Engineer: The target is a fungal ACB domain-containing protein from leotiomyceta: MPAQQSAEFKKAAEDSRKLKAKPTDNELLELYGLFKQGTQDPPFEQSKAPGMFELKEKAKRGAWEKVHKEGVTAANAQKKYVALVESLKKKYGHN

The starting binder is an antibody Fv: VH: QITLKESGPTLVKPTQTLTLTCTFSGFSLTTSLIEVSWIRQPPGKALEWLASIDHIDEKNYNPSLKSRLTVTKDTSKNQVVLTMTNMDPVDTATYYCARALYFTLDYWGQGTLVTVSS VL: DIQMTQSPSSLSTSVGDRVTITCRASQDIYNNLAWYQQKPGKAPKLLIYDADDLQSGVASRFSGSGSGTDFTFTISSLQPEDVATYFCQQYKVYPFTFGQGTKLEIK

Modelled complex:
Amino acid sequence: MPAQQSAEFKKAAEDSRKLKAKPTDNELLELYGLFKQGTQDPPFEQSKAPGMFELKEKAKRGAWEKVHKEGVTAANAQKKYVALVESLKKKYGHN
Amino acid sequence: QITLKESGPTLVKPTQTLTLTCTFSGFSLTTSLIEVSWIRQPPGKALEWLASIDHIDEKNYNPSLKSRLTVTKDTSKNQVVLTMTNMDPVDTATYYCARALYFTLDYWGQGTLVTVSS
Amino acid sequence: DIQMTQSPSSLSTSVGDRVTITCRASQDIYNNLAWYQQKPGKAPKLLIYDADDLQSGVASRFSGSGSGTDFTFTISSLQPEDVATYFCQQYKVYPFTFGQGTKLEIK
């Protein structure tokens, strides 16, 4: 069941595409994990694990699994996502 | 500055076990998305990936050579060790260790030529 | 294993010319493709990753394109220092696999 997205979360998702420089791979994976946990579309337990060991898909799922196993709710994941995007805007600049 | 350097014997007799050490600096094998890989190149031929090891001691081996390869690490010494058993003249190659960042091999050692001959 | 087929095997051309090298994967690798330059007696050097991203410190005359199974590496204007062997590598799955290489020479 998809989670309702806050206005702040939707704006942060838009802003994350407008950074003046590319974030590191670890920052992008953290954004991915928080985004997937925040949207619940699908929820982690209903999602399909990679059937083959596709290396980058495995890394992305691992980032999402970390957030899920820490017990982060969809609402809190959205708040953490917003906070991370604000941090990245300060670090890299934005339009 | 990120560097890697291979060390070990340059001449090995058939059937012997090769042990190579990769000593690196400028990064730690404790960081997510970082791996150290071993790759070889026979003279004048294509590169062949052998093995990798990451920050959580997850190891991957080329299936064609899996029974002959062992990779280990000593994080405190910034070292990765490759062992390859039952060496044969066809295994003559330059052996490289390289850092993988998010699976791309962005820094390579200078390589060491290992000759397998009687 | 994913096989990487590279063409041409060798290429001889003039300084200033545009160089194009292709690489084909036996399975869909999306953009998990890197290009390397190797000069004689030296280790490979990463030029392009994720099919089209330029590695830091690499000259802008080098570029890559493609997705899926068909990839292209381009040198927009060949320079004397670009004489080397070039090869592609996939990292979608283990084992990492490499193309056989394209030896680039100047006429």

How does it sit?

Analyst: The structures and binding effects are all computed, and would need confirming by experiment. H: and L: mark the binder's heavy and light chains, each numbered sequentially; target residues have no prefix.

H:L33 rests against the target's helical residues D25, N26 and L29. In CDR-H3, H:Y102 spans D25, L29 and K56, while H:F103 meets L55 and K56. CDR-L3 covers F53 through K56. Salt bridges join H:E58 to K58, L:D50 to K56 and L:D53 to K22.

Engineer: Is L:K92Y with L:F96H harmful or helpful to the complex?

Analyst: Harmful, by prediction. In the parent, L:K92 lies against E54 and shares a backbone hydrogen bond with L55, which L:F96 also touches. The variant has no reliable placement. Polar histidine may suit that leucine poorly, but neither edit can be blamed separately.

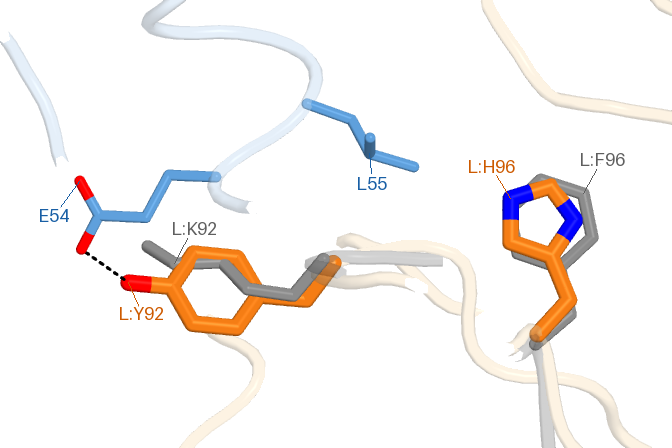
L:K92Y and L:F96H near E54 and L55, with old side chains gray, new ones orange and target residues blue. Only one of the repeated predictions is pictured each time, with dashes for its possible hydrogen bonds; some don't hold up in repeat predictions, and the text doesn't count them.

Engineer: With H:L101F, would the binder hold on more firmly?

Analyst: No, far less firmly in the prediction. H:L101 only grazes D25, and the variant's position is uncertain. A bulky ring may not fit this part of CDR-H3.

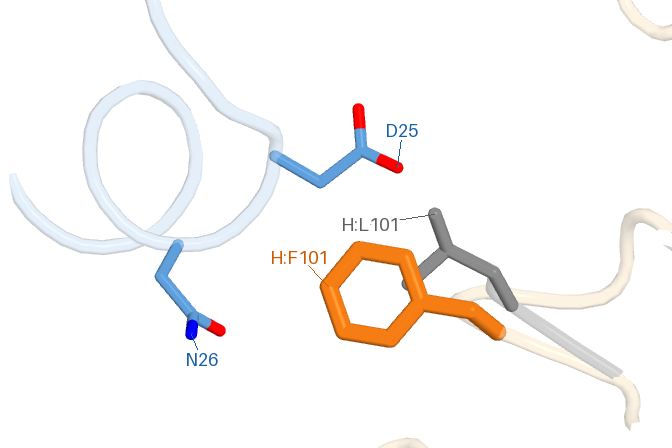
H:L101F beside target D25 and N26.

Engineer: Does L:Y91R weaken or strengthen binding?

Analyst: It greatly weakens predicted binding. The tyrosine lies against K56, and no dependable arrangement emerges with arginine. Putting a positive charge beside that lysine plausibly causes repulsion.

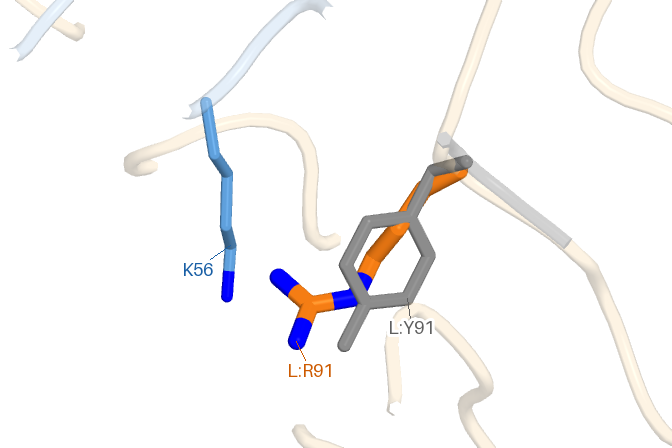
L:Y91R beside target K56.

Engineer: How does H:Y102Q stack up against the parent?

Analyst: Far behind on computed binding. The tyrosine ring links D25 and L29 with K56, across two helical stretches. Glutamine probably cannot replace that broad surface, though its own contacts remain unresolved.

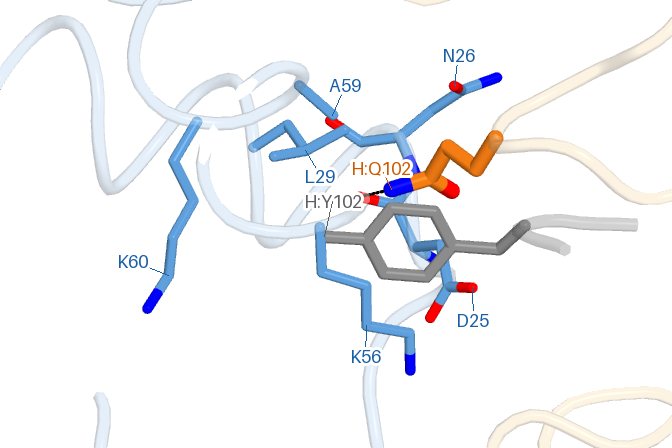
H:Y102Q among target residues including D25, L29 and K56.

Engineer: Would H:S32A hurt the binder's grip?

Analyst: No, binding is expected to hold steady. Serine brushes N26, while the alanine variant makes a backbone hydrogen bond to it. The hydroxyl seems dispensable, but with no clear gain the parent stays.

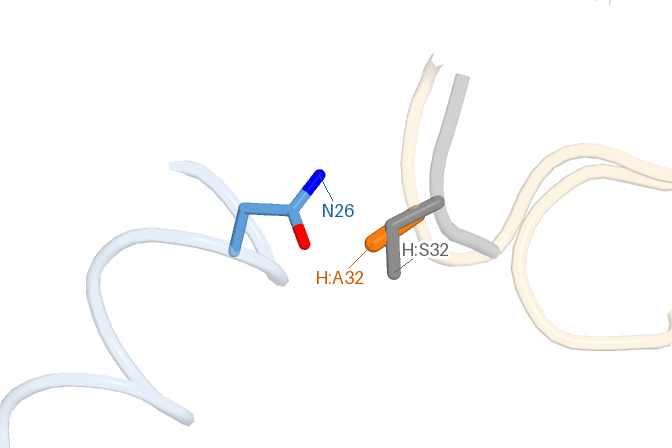
H:S32A beside target N26.

Engineer: Is H:Y102L with H:F103Y a favourable change?

Analyst: No, it is predicted to be strongly unfavourable. The parent's two rings cover D25, L29, L55 and K56, and the variant cannot be placed with confidence. Leucine may cover too little, or the added hydroxyl may sit badly near L55; this round cannot separate the two.

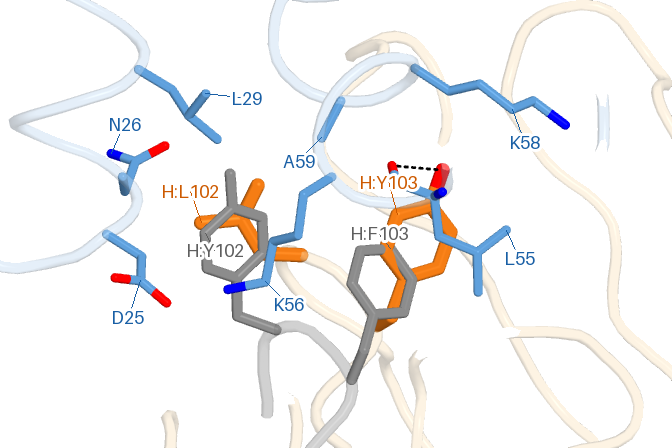
H:Y102L and H:F103Y near target D25, L29, L55 and K56.

Engineer: Does L:Y94R help or harm the complex?

Analyst: It harms the modelled complex badly. L:Y94 is one of the aromatic residues around L55. The variant's contacts are uncertain, but charged arginine is probably a poor partner for that nonpolar side chain.

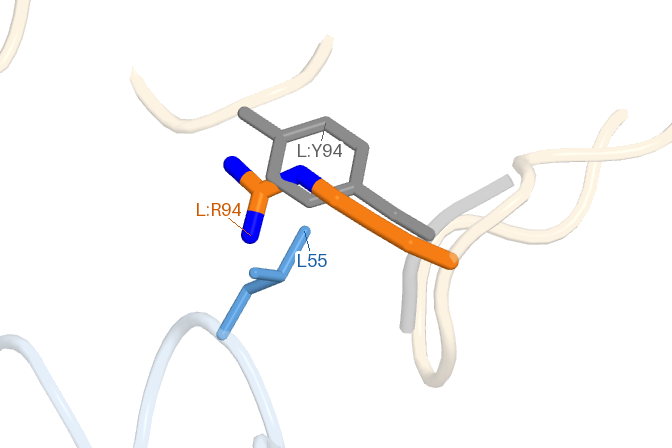
L:Y94R near target L55, with the variant laid onto the parent's pose.

Engineer: Would L:Y91N give a firmer hold?

Analyst: Yes, a firmer hold is predicted, and this becomes the parent. Tyrosine's contact with K56 gives way to a glancing touch of asparagine on L55, which hardly explains the gain. Given the arginine result, this position may prefer something small and uncharged.

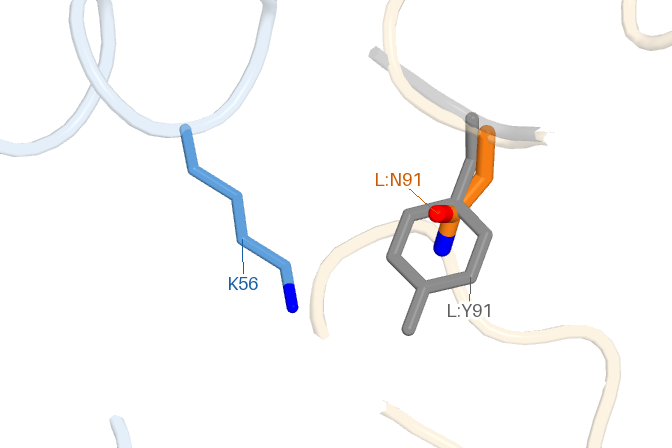
L:Y91N beside target K56.

Engineer: On that parent, does H:E58Y strengthen or weaken binding?

Analyst: It sharply weakens computed binding. The CDR-H2 glutamate pairs with K58, and tyrosine leaves no trustworthy pose. Losing the complementary charge, adding bulk, or both could be responsible.

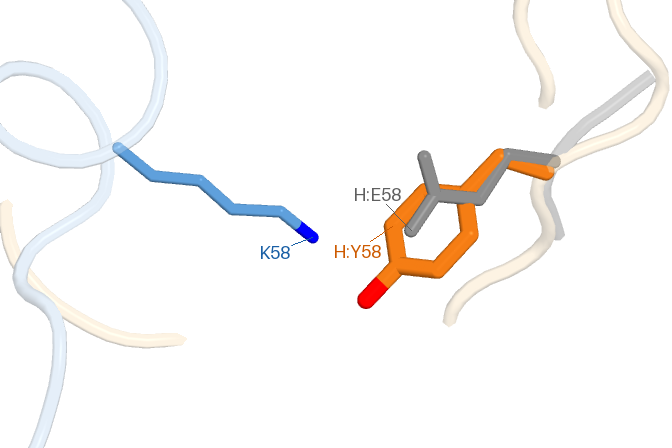
H:E58Y near target K58, with the variant laid onto the parent's pose.

Engineer: Where does H:L101E stand against the parent?

Analyst: Ahead on predicted binding, so it is carried forward. Glutamate presses against D25, which leucine scarcely reaches. Elsewhere, H:S32 gains a backbone hydrogen bond to N26, and L:D53 loses its salt bridge with K22.

Two nearby acids should repel, so the local chemistry does not explain this well. A small shift in how the binder sits may outweigh that cost.

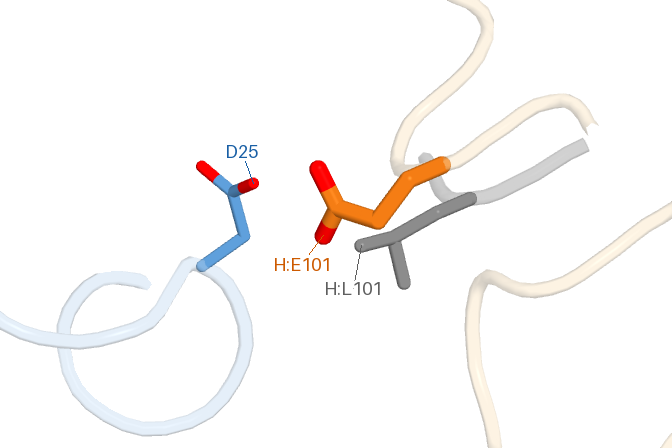
H:L101E beside target D25.

Engineer: Would H:Y102H hurt the grip?

Analyst: Yes, a large loss is expected. Histidine keeps contact with D25 and K56 and adds a hydrogen bond to D25, but no longer reaches L29. The new bond apparently cannot make up for the larger ring's nonpolar packing.

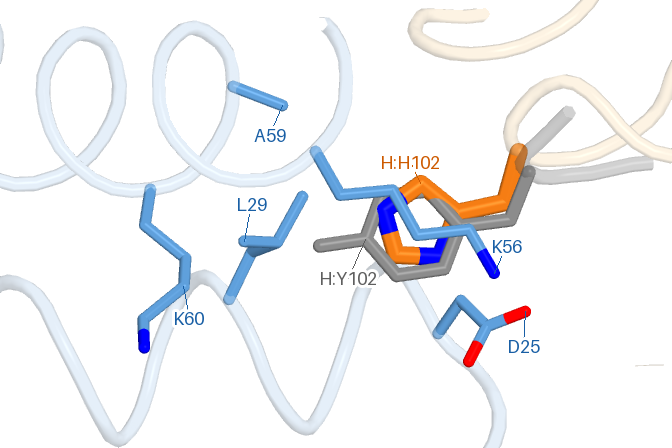
H:Y102H among target residues including D25, L29 and K56.

Engineer: Is H:L33F favourable for binding?

Analyst: No, the prediction is very unfavourable. Leucine fits against D25, N26 and L29 together. Phenylalanine keeps L29 and reaches A59 but gives up the other two, suggesting that shape matters here beyond being hydrophobic.

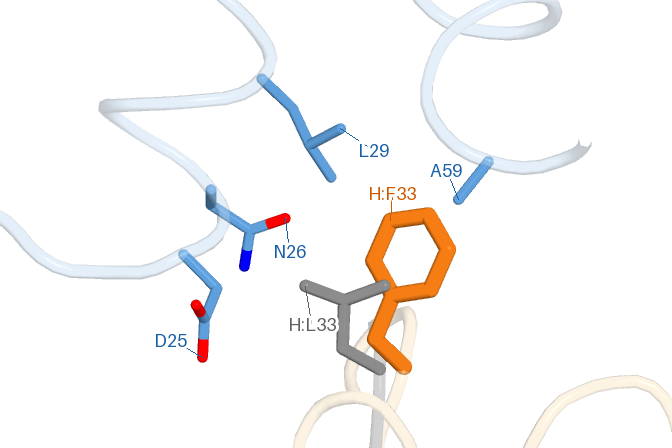
H:L33F with target D25, N26, L29 and A59.

Engineer: And is H:L33R helpful or harmful?

Analyst: Very harmful to predicted binding. Of leucine's partners, arginine retains only L29, and it forms no salt bridge with D25. H:E101 also comes away from D25, and L:K92 loses a salt bridge that it makes with E54 in the parent. The long, charged side chain may unsettle the wider interface.

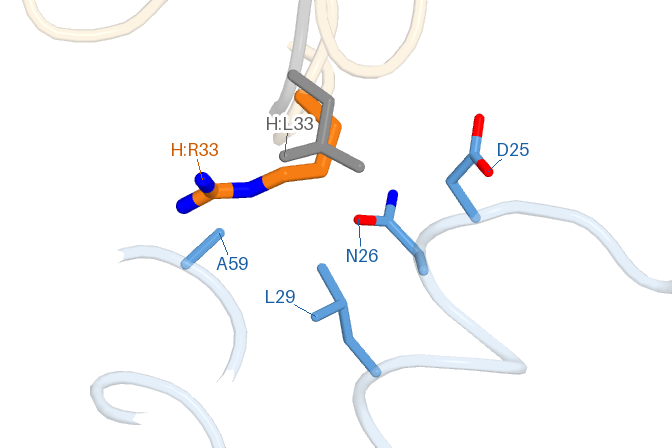
H:L33R with target D25, N26, L29 and A59.

Engineer: With H:S32N and L:Y30K, would the binder hold more firmly?

Analyst: Yes, more firmly as modelled, and both edits join the parent. H:N32 keeps the backbone hydrogen bond to N26 and adds another, as suits two amides that can each donate and accept. In CDR-L1, L:Y30 has no consistent target contact, whereas L:K30 forms a salt bridge with E54 as L:K92 loses its own. Either edit, or both, could supply the gain.

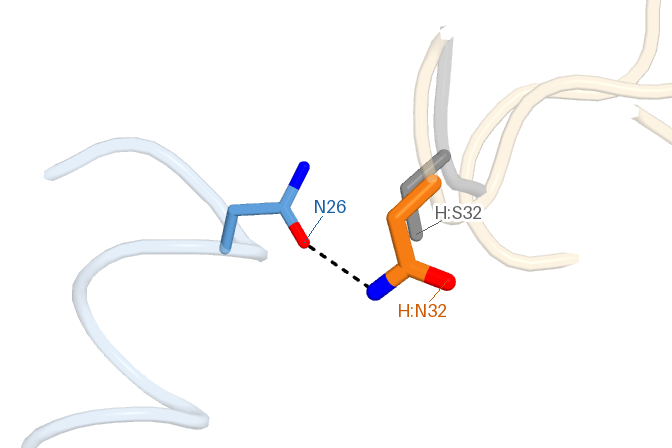
H:S32N beside target N26.

Engineer: Does H:Y102S with H:F103L weaken or strengthen binding?

Analyst: It severely weakens predicted binding. Serine touches and hydrogen-bonds to D25 but loses L29 and K56, while leucine keeps only L55. H:E101 also loses its packing against D25.

L:N32 now contacts and hydrogen-bonds to K56, and the bridge from L:D53 to K22 returns. These additions seem unable to replace the two rings, though each edit's share is unknown.

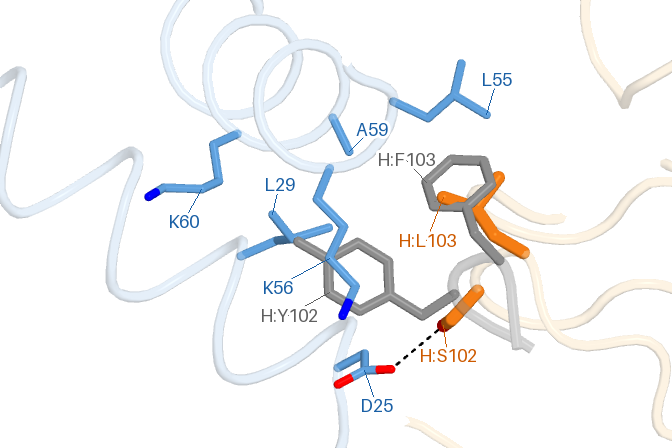
H:Y102S and H:F103L near target D25, L29, L55 and K56.

Engineer: How does L:K92N compare with the parent?

Analyst: Roughly level on computed binding, so the parent keeps lysine. Asparagine preserves the backbone hydrogen bond with L55, and L:V93 takes over the contact with E54. With L:K30 already pairing with that acid, the backbone here may matter more than the charge.

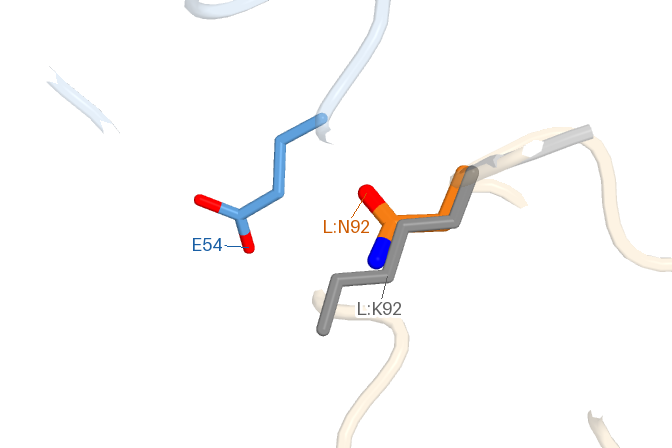
L:K92N beside target E54.

Engineer: Which design comes out best overall?

Analyst: The one carrying H:S32N, H:L101E, L:Y30K and L:Y91N. Its predicted binding is far better than the start's, and its interface is modelled with confidence: VH: QITLKESGPTLVKPTQTLTLTCTFSGFSLTTNLIEVSWIRQPPGKALEWLASIDHIDEKNYNPSLKSRLTVTKDTSKNQVVLTMTNMDPVDTATYYCARAEYFTLDYWGQGTLVTVSS VL: DIQMTQSPSSLSTSVGDRVTITCRASQDIKNNLAWYQQKPGKAPKLLIYDADDLQSGVASRFSGSGSGTDFTFTISSLQPEDVATYFCQQNKVYPFTFGQGTKLEIK

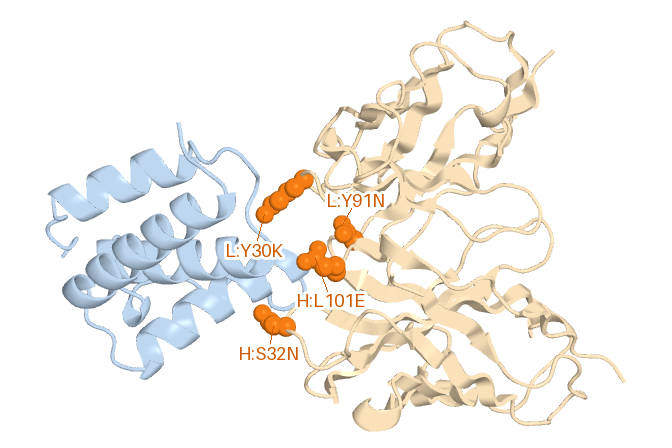
The whole final complex, with the target pale blue, the binder pale orange and side chains that differ from the start as orange spheres.

Engineer: What does this target want from a binder?

Analyst: The predictions favour closely fitted packing around L29, L55 and K56. That means keeping leucine at H:33, tyrosine at H:102 and an aromatic ring at L:94. H:F103 and L:F96 also line L55, though their importance is less certain because both are changed only in paired edits.

Around that core, they favour complementary polar groups: L:D50 against K56 and, taken together, H:N32 at N26 and L:K30 at E54. Asparagine is preferred at L:91, and glutamate at H:101 despite nearby D25. Glutamate also beats tyrosine at H:58, although its salt bridge is not among the final contacts. L:92 accepts lysine or asparagine, both keeping the backbone bond to L55.

They argue against shrinking H:Y102, putting phenylalanine at H:33 or H:101, and placing arginine at H:33, L:91 or L:94. An extra hydrogen bond appears to be a poor trade when it costs packing in the core.